Target: bacterial molybdopterin synthase sulfur carrier subunit, sequence MKIELLLFASLKEKVGKSQVVVETNEHCTVQSLLDALFIQHPATNPFAKSIVVSVNREFADRGQVIQANDEVAIFPPVSGG

Starting nanobody and first baseline, numbered sequentially: QVQLVESGGGLVRPGGSLRLSCAASGSIYIPDLMGWYRQAPGKQRELVARIFDDGVTKYADSVKGRFTISRDNAKNAVYLQMNSLKPEDTAVYYCNALEFLGILLDYWGQGTQVTVSS

Folding the sequences together gives this model.
């Protein structure tokens, strides 16, 4: 299964792309998608602990199951200061 | 208090063209992602096309080669050029903008009707 991830803000700037493609298993959670992302697109590694994920315009936890037609976006955390 | 205002909808014959426009008013931010969705009676709303502020696009398979999305970041406007229109393109077309400012800000227009009919 191939999933297009939308990249926002500093994540987009650091990677240099507004979207990337990640290949995953058919039974994919947010966490397993992120694990695959870090392997397939190593430029994302600096954000690994802090990436925030949305699924269909709602923030998602790492255990949420991703379906083939889901819109998945990833964001850096908000800097608190 | 961001408002998205669509225009350009209407009635057109098969094979015709329409150009949809949408402008964001109110807040000062350039949306990261803008796009067009459509909903035909009895169907779920579906993506037609979307475009990032850097120009990267995506199209639904059913419109590839016929529709072109573009945006003007200075005006916070997004456009959809629709060519070779078919009856199955008949739907209400909605403008959408998505922005991340620590929270997800997901804005929708009220929609504009596109009808493709003899």
């Amino acid at each position: 299964m191939k999933i297009e991830l939308l990249l926002f803000a500093s994540l987009k700037e650091k990677v240099g792309k507004s979207q990337v493609v990640v290949e995953t298993n058919e039974h994919c959670t947010v966490q397993s998608l992120l694990d695959a992302l870090f392997i397939q697109h190593p430029a994302t590694n600096p954000f690994a602990k802090s990436i925030v994920v949305s699924v269909n315009r709602e923030f998602a936890d790492r255990g949420q199951v991703i379906q083939a037609n889901d819109e998945v976006a990833i964001f850096p955390p908000v800097s608190g200061g | 208090q961001v408002q998205l205002v669509e225009s350009g909808g209407g009635l057109v014959r098969p094979g015709g063209s329409l150009r949809l426009s949408c402008a964001a008013s109110g807040s000062i931010y350039i949306p990261d992602l803008m796009g067009w969705y459509r909903q035909a009676p009895g169907k779920q709303r579906e993506l037609v096309a979307r475009i990032f502020d850097d120009g990267v696009t995506k199209y639904a398979d059913s419109v590839k080669g016929r529709f072109t999305i573009s945006r003007d970041n200075a005006k916070n406007a997004v456009y959809l050029q629709m060519n070779s229109l078919k009856p199955e393109d008949t739907a209400v077309y909605y403008c959408n903008a998505l922005e991340f400012l620590g929270i997800l800000l997901d804005y929708w227009g009220q929609g504009t009707q596109v009808t493709v009919s003899s």

Every structure and binding outcome here comes from prediction, and none has been measured.

## Variant 1

Predict the outcome of F52L+L98F on complex formation with the target.

Result: Complex formation is predicted to be favoured. In CDR2, the smaller L52 still rests on target L6 and S18 but lets go of F8. In CDR3, F98 keeps target F8 and R57 and adds F75, while binder F100 now reaches F8. Better nonpolar packing may explain the gain, though neither edit can be credited alone. Both enter the baseline.

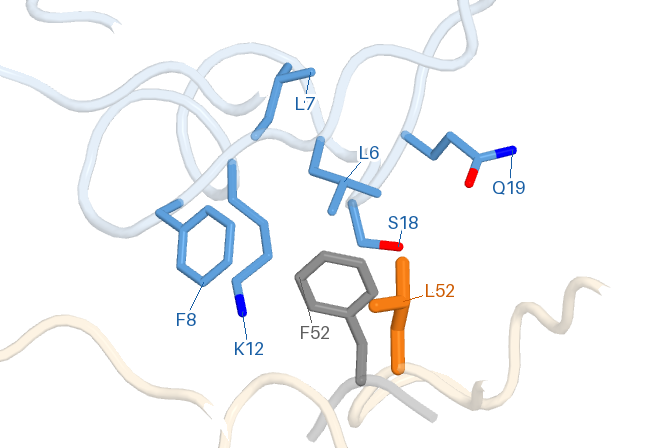
F52L near target L6, F8 and S18, with the old side chain gray, the new one orange and target residues blue. In every panel, a dashed line is a polar contact in that particular model; only those that persist from model to model count as bonds in the text.

## Variant 2

Predict the consequence of L33Y for target engagement.

Result: Probably no change in engagement. In CDR1, L33 only grazes target L6, R57 and E71. Tyrosine lies against L6 and R57 and hydrogen-bonds to R57 and E71, but these bonds may only repay the cost of shedding water. The baseline keeps L33.

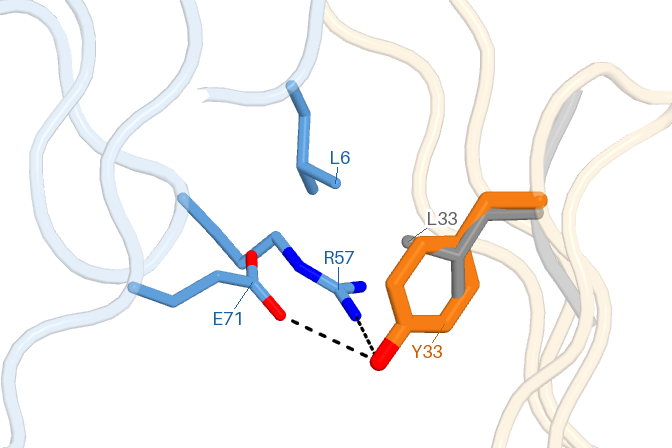
L33Y beside target L6, R57 and E71.

## Variant 3

Would L52G make the binder better?

Result: Probably not; it looks worse. Glycine has no side chain to cover target L6 and only brushes S18. New bonds from binder Y37 and R50 to target E71 apparently cannot replace that packing. L52 stays.

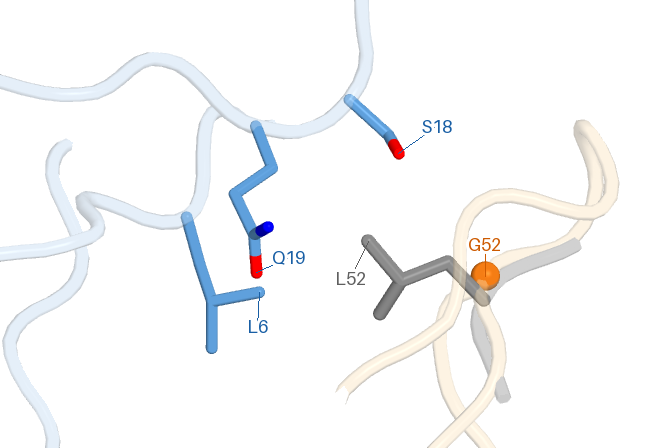
L52G near target L6, S18 and Q19.

## Variant 4

Would dropping F100L from the panel mean missing a better binder?

Result: No, drop it; predicted binding declines sharply. The F100 ring in CDR3 sits among target F8, A9, F75, P76 and V78. Leucine loses A9 and P76, suggesting a poorer fit to this nonpolar patch. The salt bridge from binder D32 to target K12 also disappears. F100 stays.

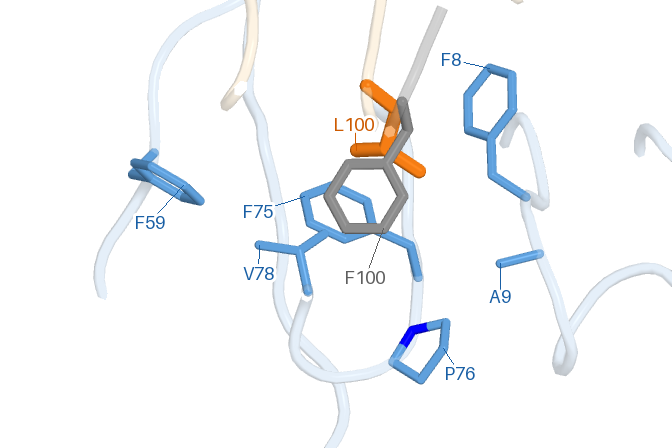
F100L among target F8, A9, F75, P76 and V78.

## Variant 5

Up, down or flat: how does G102P+L104P affect binding?

Result: Far down, in the prediction. Position 102 skims target V78 either way, while P104 keeps target F59 but loses E58 and F75. The prolines may also restrict the shape of CDR3. Neither is kept.

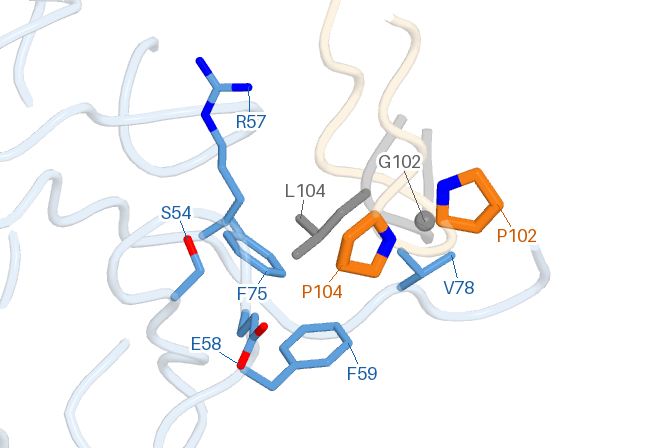
L104P and G102P near target E58, F59, F75 and V78.

## Variant 6

Predict the outcome of R50A on complex formation.

Result: Complex formation is predicted to be strongly disfavoured. R50 in CDR2 forms a salt bridge with target E4 and a hydrogen bond with Q19. Alanine can make neither, and no reliable binding arrangement emerges, so the long polar side chain likely helps anchor the binder. R50 stays.

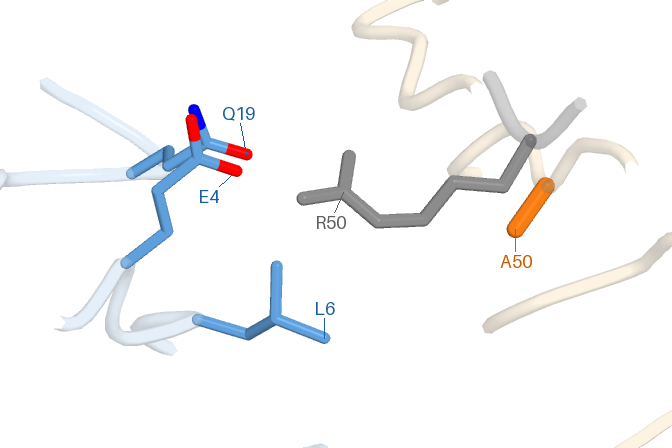
R50A near target E4, L6 and Q19.

## Variant 7

Predict the consequence of V56F+F98Y+F100L+L104Y for engagement.

Result: Probably much weaker engagement. V56 in CDR2 has little contact, but the other edits alter the CDR3 residues covering target F8, R57, F59 and F75. The variant's placement is too uncertain to read new contacts. F100L, already harmful alone, could account for the drop. The baseline stands.

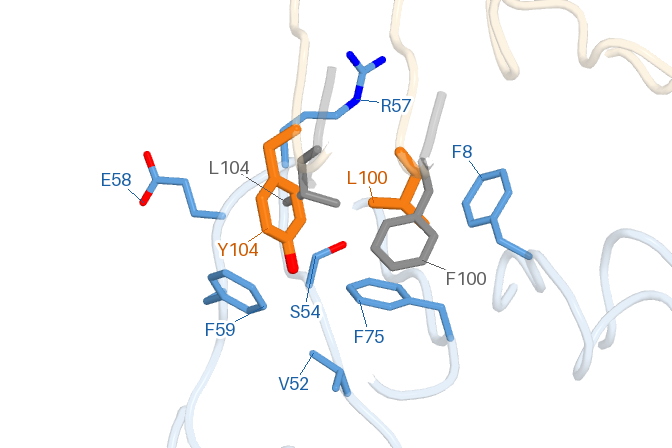
F100L and L104Y near target F8, R57, F59 and F75.

## Variant 8

Would K58A+F98M make the binder better?

Result: Probably not; it looks worse. A58 in CDR2 gives up the lysine's salt bridge with target E4. M98 keeps target F8 and R57 but no longer reaches F75. Either loss could contribute, and neither edit is kept.

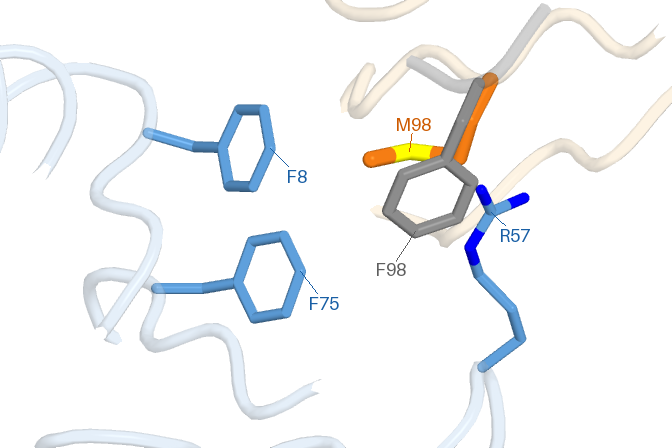
F98M beside target F8, R57 and F75.

## Variant 9

I'm tempted to drop V56I+F98L+E99L+I103V. Would I miss a better binder?

Result: Yes, keep it; it is predicted to bind better. The longer I56 settles against target Q19, which valine only grazes, and nearby binder D53 and D54 gain hydrogen bonds to target S18. Position 98 returns to leucine, holding target F8 and R57 without F75, so a ring there seems dispensable. Positions 99 and 103 make no lasting contact before or after. A snugger CDR2 is a plausible cause, but no edit is isolated. All four enter the baseline.

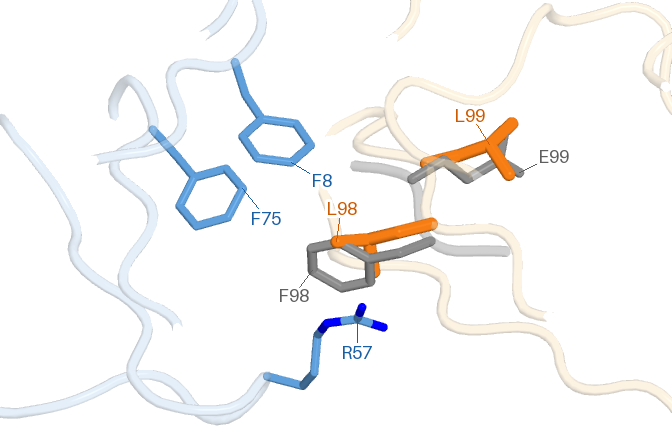
F98L and E99L, with target F8, R57 and F75.

## Variant 10

Up, down or flat: how does D54E+L98P+L104A+D106S affect binding?

Result: Steeply down, by prediction, with no trustworthy model of the complex. In the baseline, D54 hydrogen-bonds to target S18, L98 and L104 both lean on target R57, and D106 pairs with its charge. Disturbing so many partners of R57 together is a likely cause. None of the edits is kept.

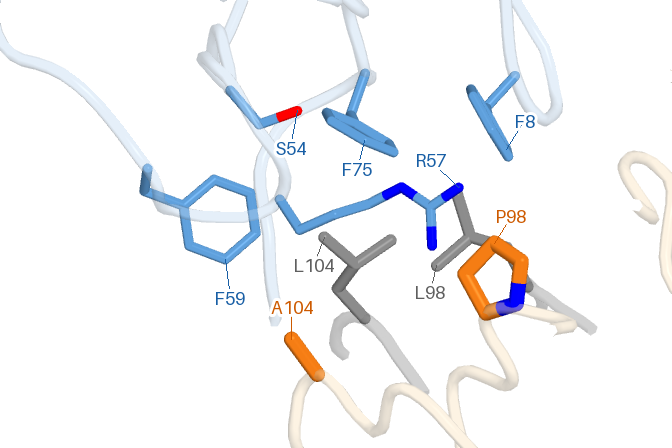
L104A and L98P laid onto the baseline's pose, near target F8, R57, F59 and F75.

## Variant 11

Predict the outcome of L52F on complex formation.

Result: Complex formation is predicted to be strongly disfavoured. The restored phenylalanine touches target L6 and S18 just as leucine does, but binder D53 and D54 lose their hydrogen bonds to S18. The ring may be too bulky for CDR2 to sit closely. L52 stays.

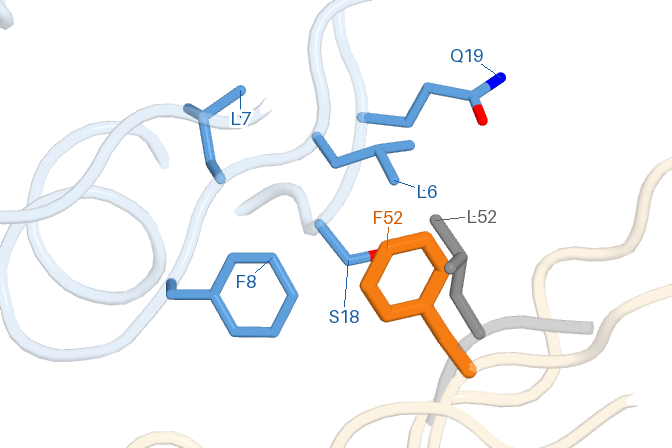
L52F near target L6, F8 and S18.

## Variant 12

Predict the consequence of F100A+L104F for engagement.

Result: Probably weaker engagement. A100 keeps only target F8, abandoning A9, F75, P76 and V78. F104 trades target F59 for F8 and S54 while holding R57 and F75. Its ring may partly compensate, since the decline is milder than with F100L, though the baselines differ. Neither edit is kept.

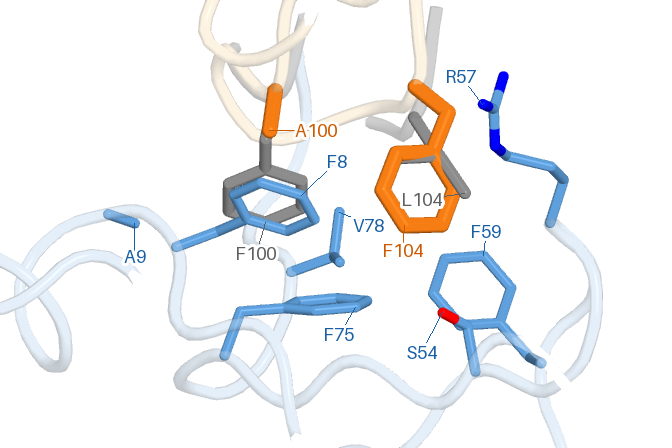
L104F and F100A near target F8, S54, R57, F75 and V78.

## Variant 13

Would P31L make the binder better?

Result: Probably, yes. Neither proline nor leucine at this CDR1 position has a lasting target contact, and binder L104 even loses target F59. The contacts offer no clear explanation, though removing proline might let the loop relax. P31L enters the baseline.

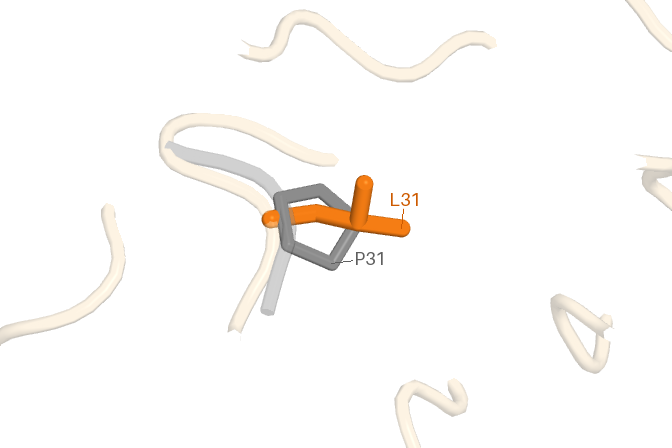
P31L, with no target residue close enough to draw.

## Variant 14

Would dropping L52Y+D53L mean missing a better binder?

Result: No, drop it; predicted binding falls steeply, leaving no dependable placement on the target. Leucine cannot reproduce D53's salt bridge to target K12 or its hydrogen bond to S18. Tyrosine also puts a ring against target L6 and S18, where phenylalanine fares badly. Both may contribute, and the baseline stands.

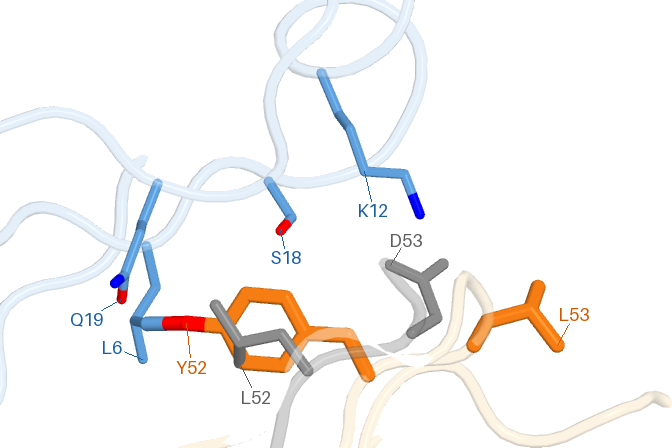
L52Y and D53L near target L6, K12 and S18.

## Variant 15

Up, down or flat: how does D32M+R50K+G102L+L104V affect binding?

Result: Far down, as modelled, and too uncertain in position to show new contacts. Methionine lacks the charge that pairs D32 with target K12. In this baseline, R50 hydrogen-bonds to target Q19, the G102 backbone bonds to the backbone of target S79, and L104 rests on target F75. With all of these edited, no single cause can be named. Nothing is carried forward.

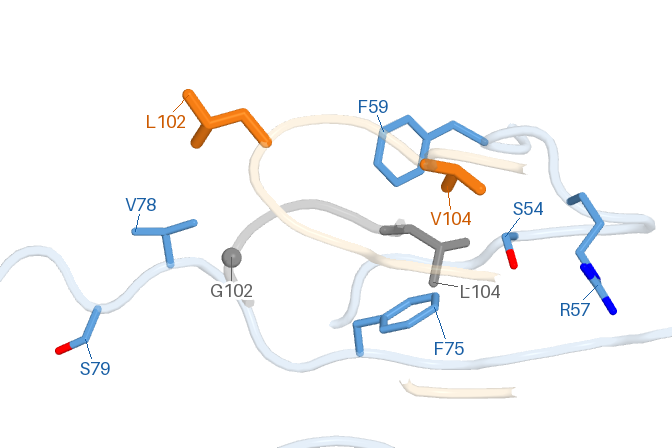
L104V and G102L near target F75, V78 and S79.

## Variant 16

Predict the outcome of L33Q on complex formation.

Result: Complex formation is predicted to be disfavoured. Glutamine turns a glancing contact with target E71 into a hydrogen bond, yet lacks tyrosine's packing against target L6 and R57. Burying a polar group without that packing may cost more than the bond returns. L33 stays.

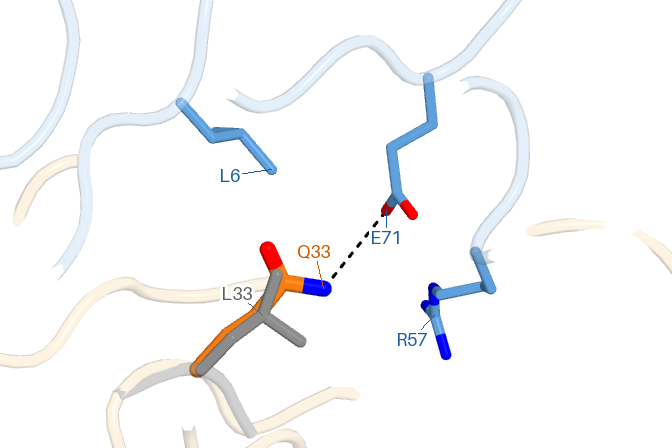
L33Q beside target L6, R57 and E71.

## Variant 17

Predict the consequence of L98V+G102L for engagement.

Result: Probably much weaker engagement. V98 still meets target F8 and R57, but L102 loses glycine's backbone hydrogen bond to target S79 and merely brushes V78. The loop may need glycine's flexibility, although a cost from the shorter valine cannot be excluded. Neither edit is kept.

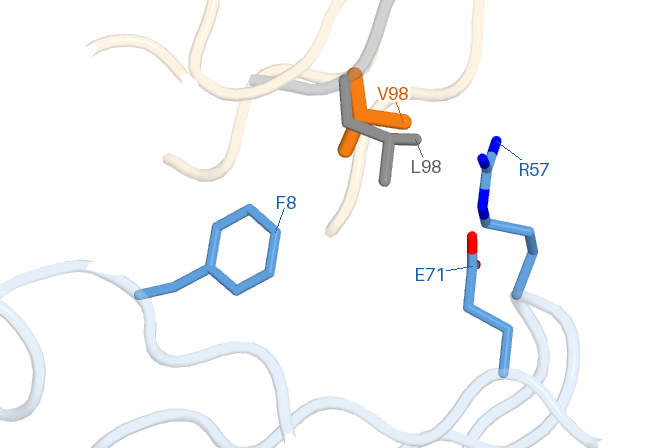
L98V near target F8, R57 and E71.

## Variant 18

Would D54W+F100W make the binder better?

Result: Probably not; it looks worse. W54 spreads over target K12, E13, G16, K17 and S18, but the hydrogen bonds from binder positions 53 and 54 to S18 vanish. W100 gains target F59 while losing F8, A9 and P76. Extra bulk seems a poor substitute for the earlier fit, and the baseline stands.

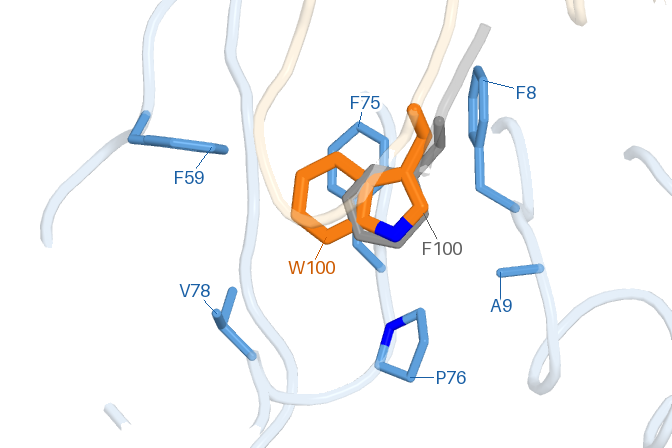
F100W among target F8, A9, F59, F75, P76 and V78.

## Variant 19

I'm tempted to drop D54T+G102T. Would I miss a better binder?

Result: No, drop it; predicted binding declines sharply. T54 still touches and hydrogen-bonds to target S18 but loses the bond to its backbone, and binder D53 lets go of S18 too. T102 loses the backbone bond to target S79. Every variant replacing G102 fares much worse, which hints at a need for glycine, though each carries other edits. Neither edit is kept.

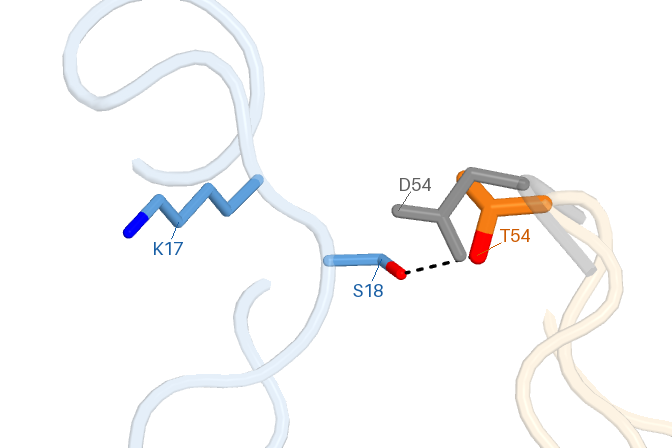
D54T beside target K17 and S18.

## What the target wants

The best design is variant 13, which differs from the start by P31L+F52L+V56I+E99L+I103V. It is predicted to bind far better than the starting nanobody, with a confidently modelled interface.

Final sequence: QVQLVESGGGLVRPGGSLRLSCAASGSIYILDLMGWYRQAPGKQRELVARILDDGITKYADSVKGRFTISRDNAKNAVYLQMNSLKPEDTAVYYCNALLFLGVLLDYWGQGTQVTVSS

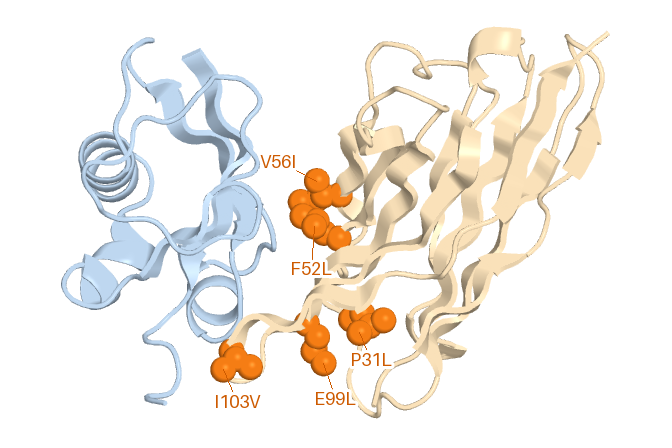
The final complex, with the target pale blue, the binder pale orange and side chains that differ from the start as orange spheres.

The predictions favour a well-fitted nonpolar centre. Binder F100 fills the patch formed by target F8, A9, F75, P76 and V78, flanked by L98 on target F8 and R57 and L104 on target F75. In CDR2, a medium aliphatic side chain, L52, suits target L6 and S18 better than glycine or phenylalanine, and I56 rests on target Q19.

Around that centre, they favour matched polar partners. Binder D32 and D53 pair with target K12, D53 and D54 hydrogen-bond to target S18, R50 reaches target Q19, and K58 pairs with target E4. Binder Y37, N96 and D106 hold target R57, and G102 bonds through its backbone to target S79. Position 31 does better as leucine than proline, despite having no steady contact.

The clearest predicted penalties come from removing R50, resizing L52 or swapping F100 for leucine. Replacing G102, adding prolines to CDR3 and stripping charges from the interface also look risky, though that evidence comes largely from combined edits. Extra hydrogen bonds at position 33 bring no predicted gain, so added contacts alone do not make a better design.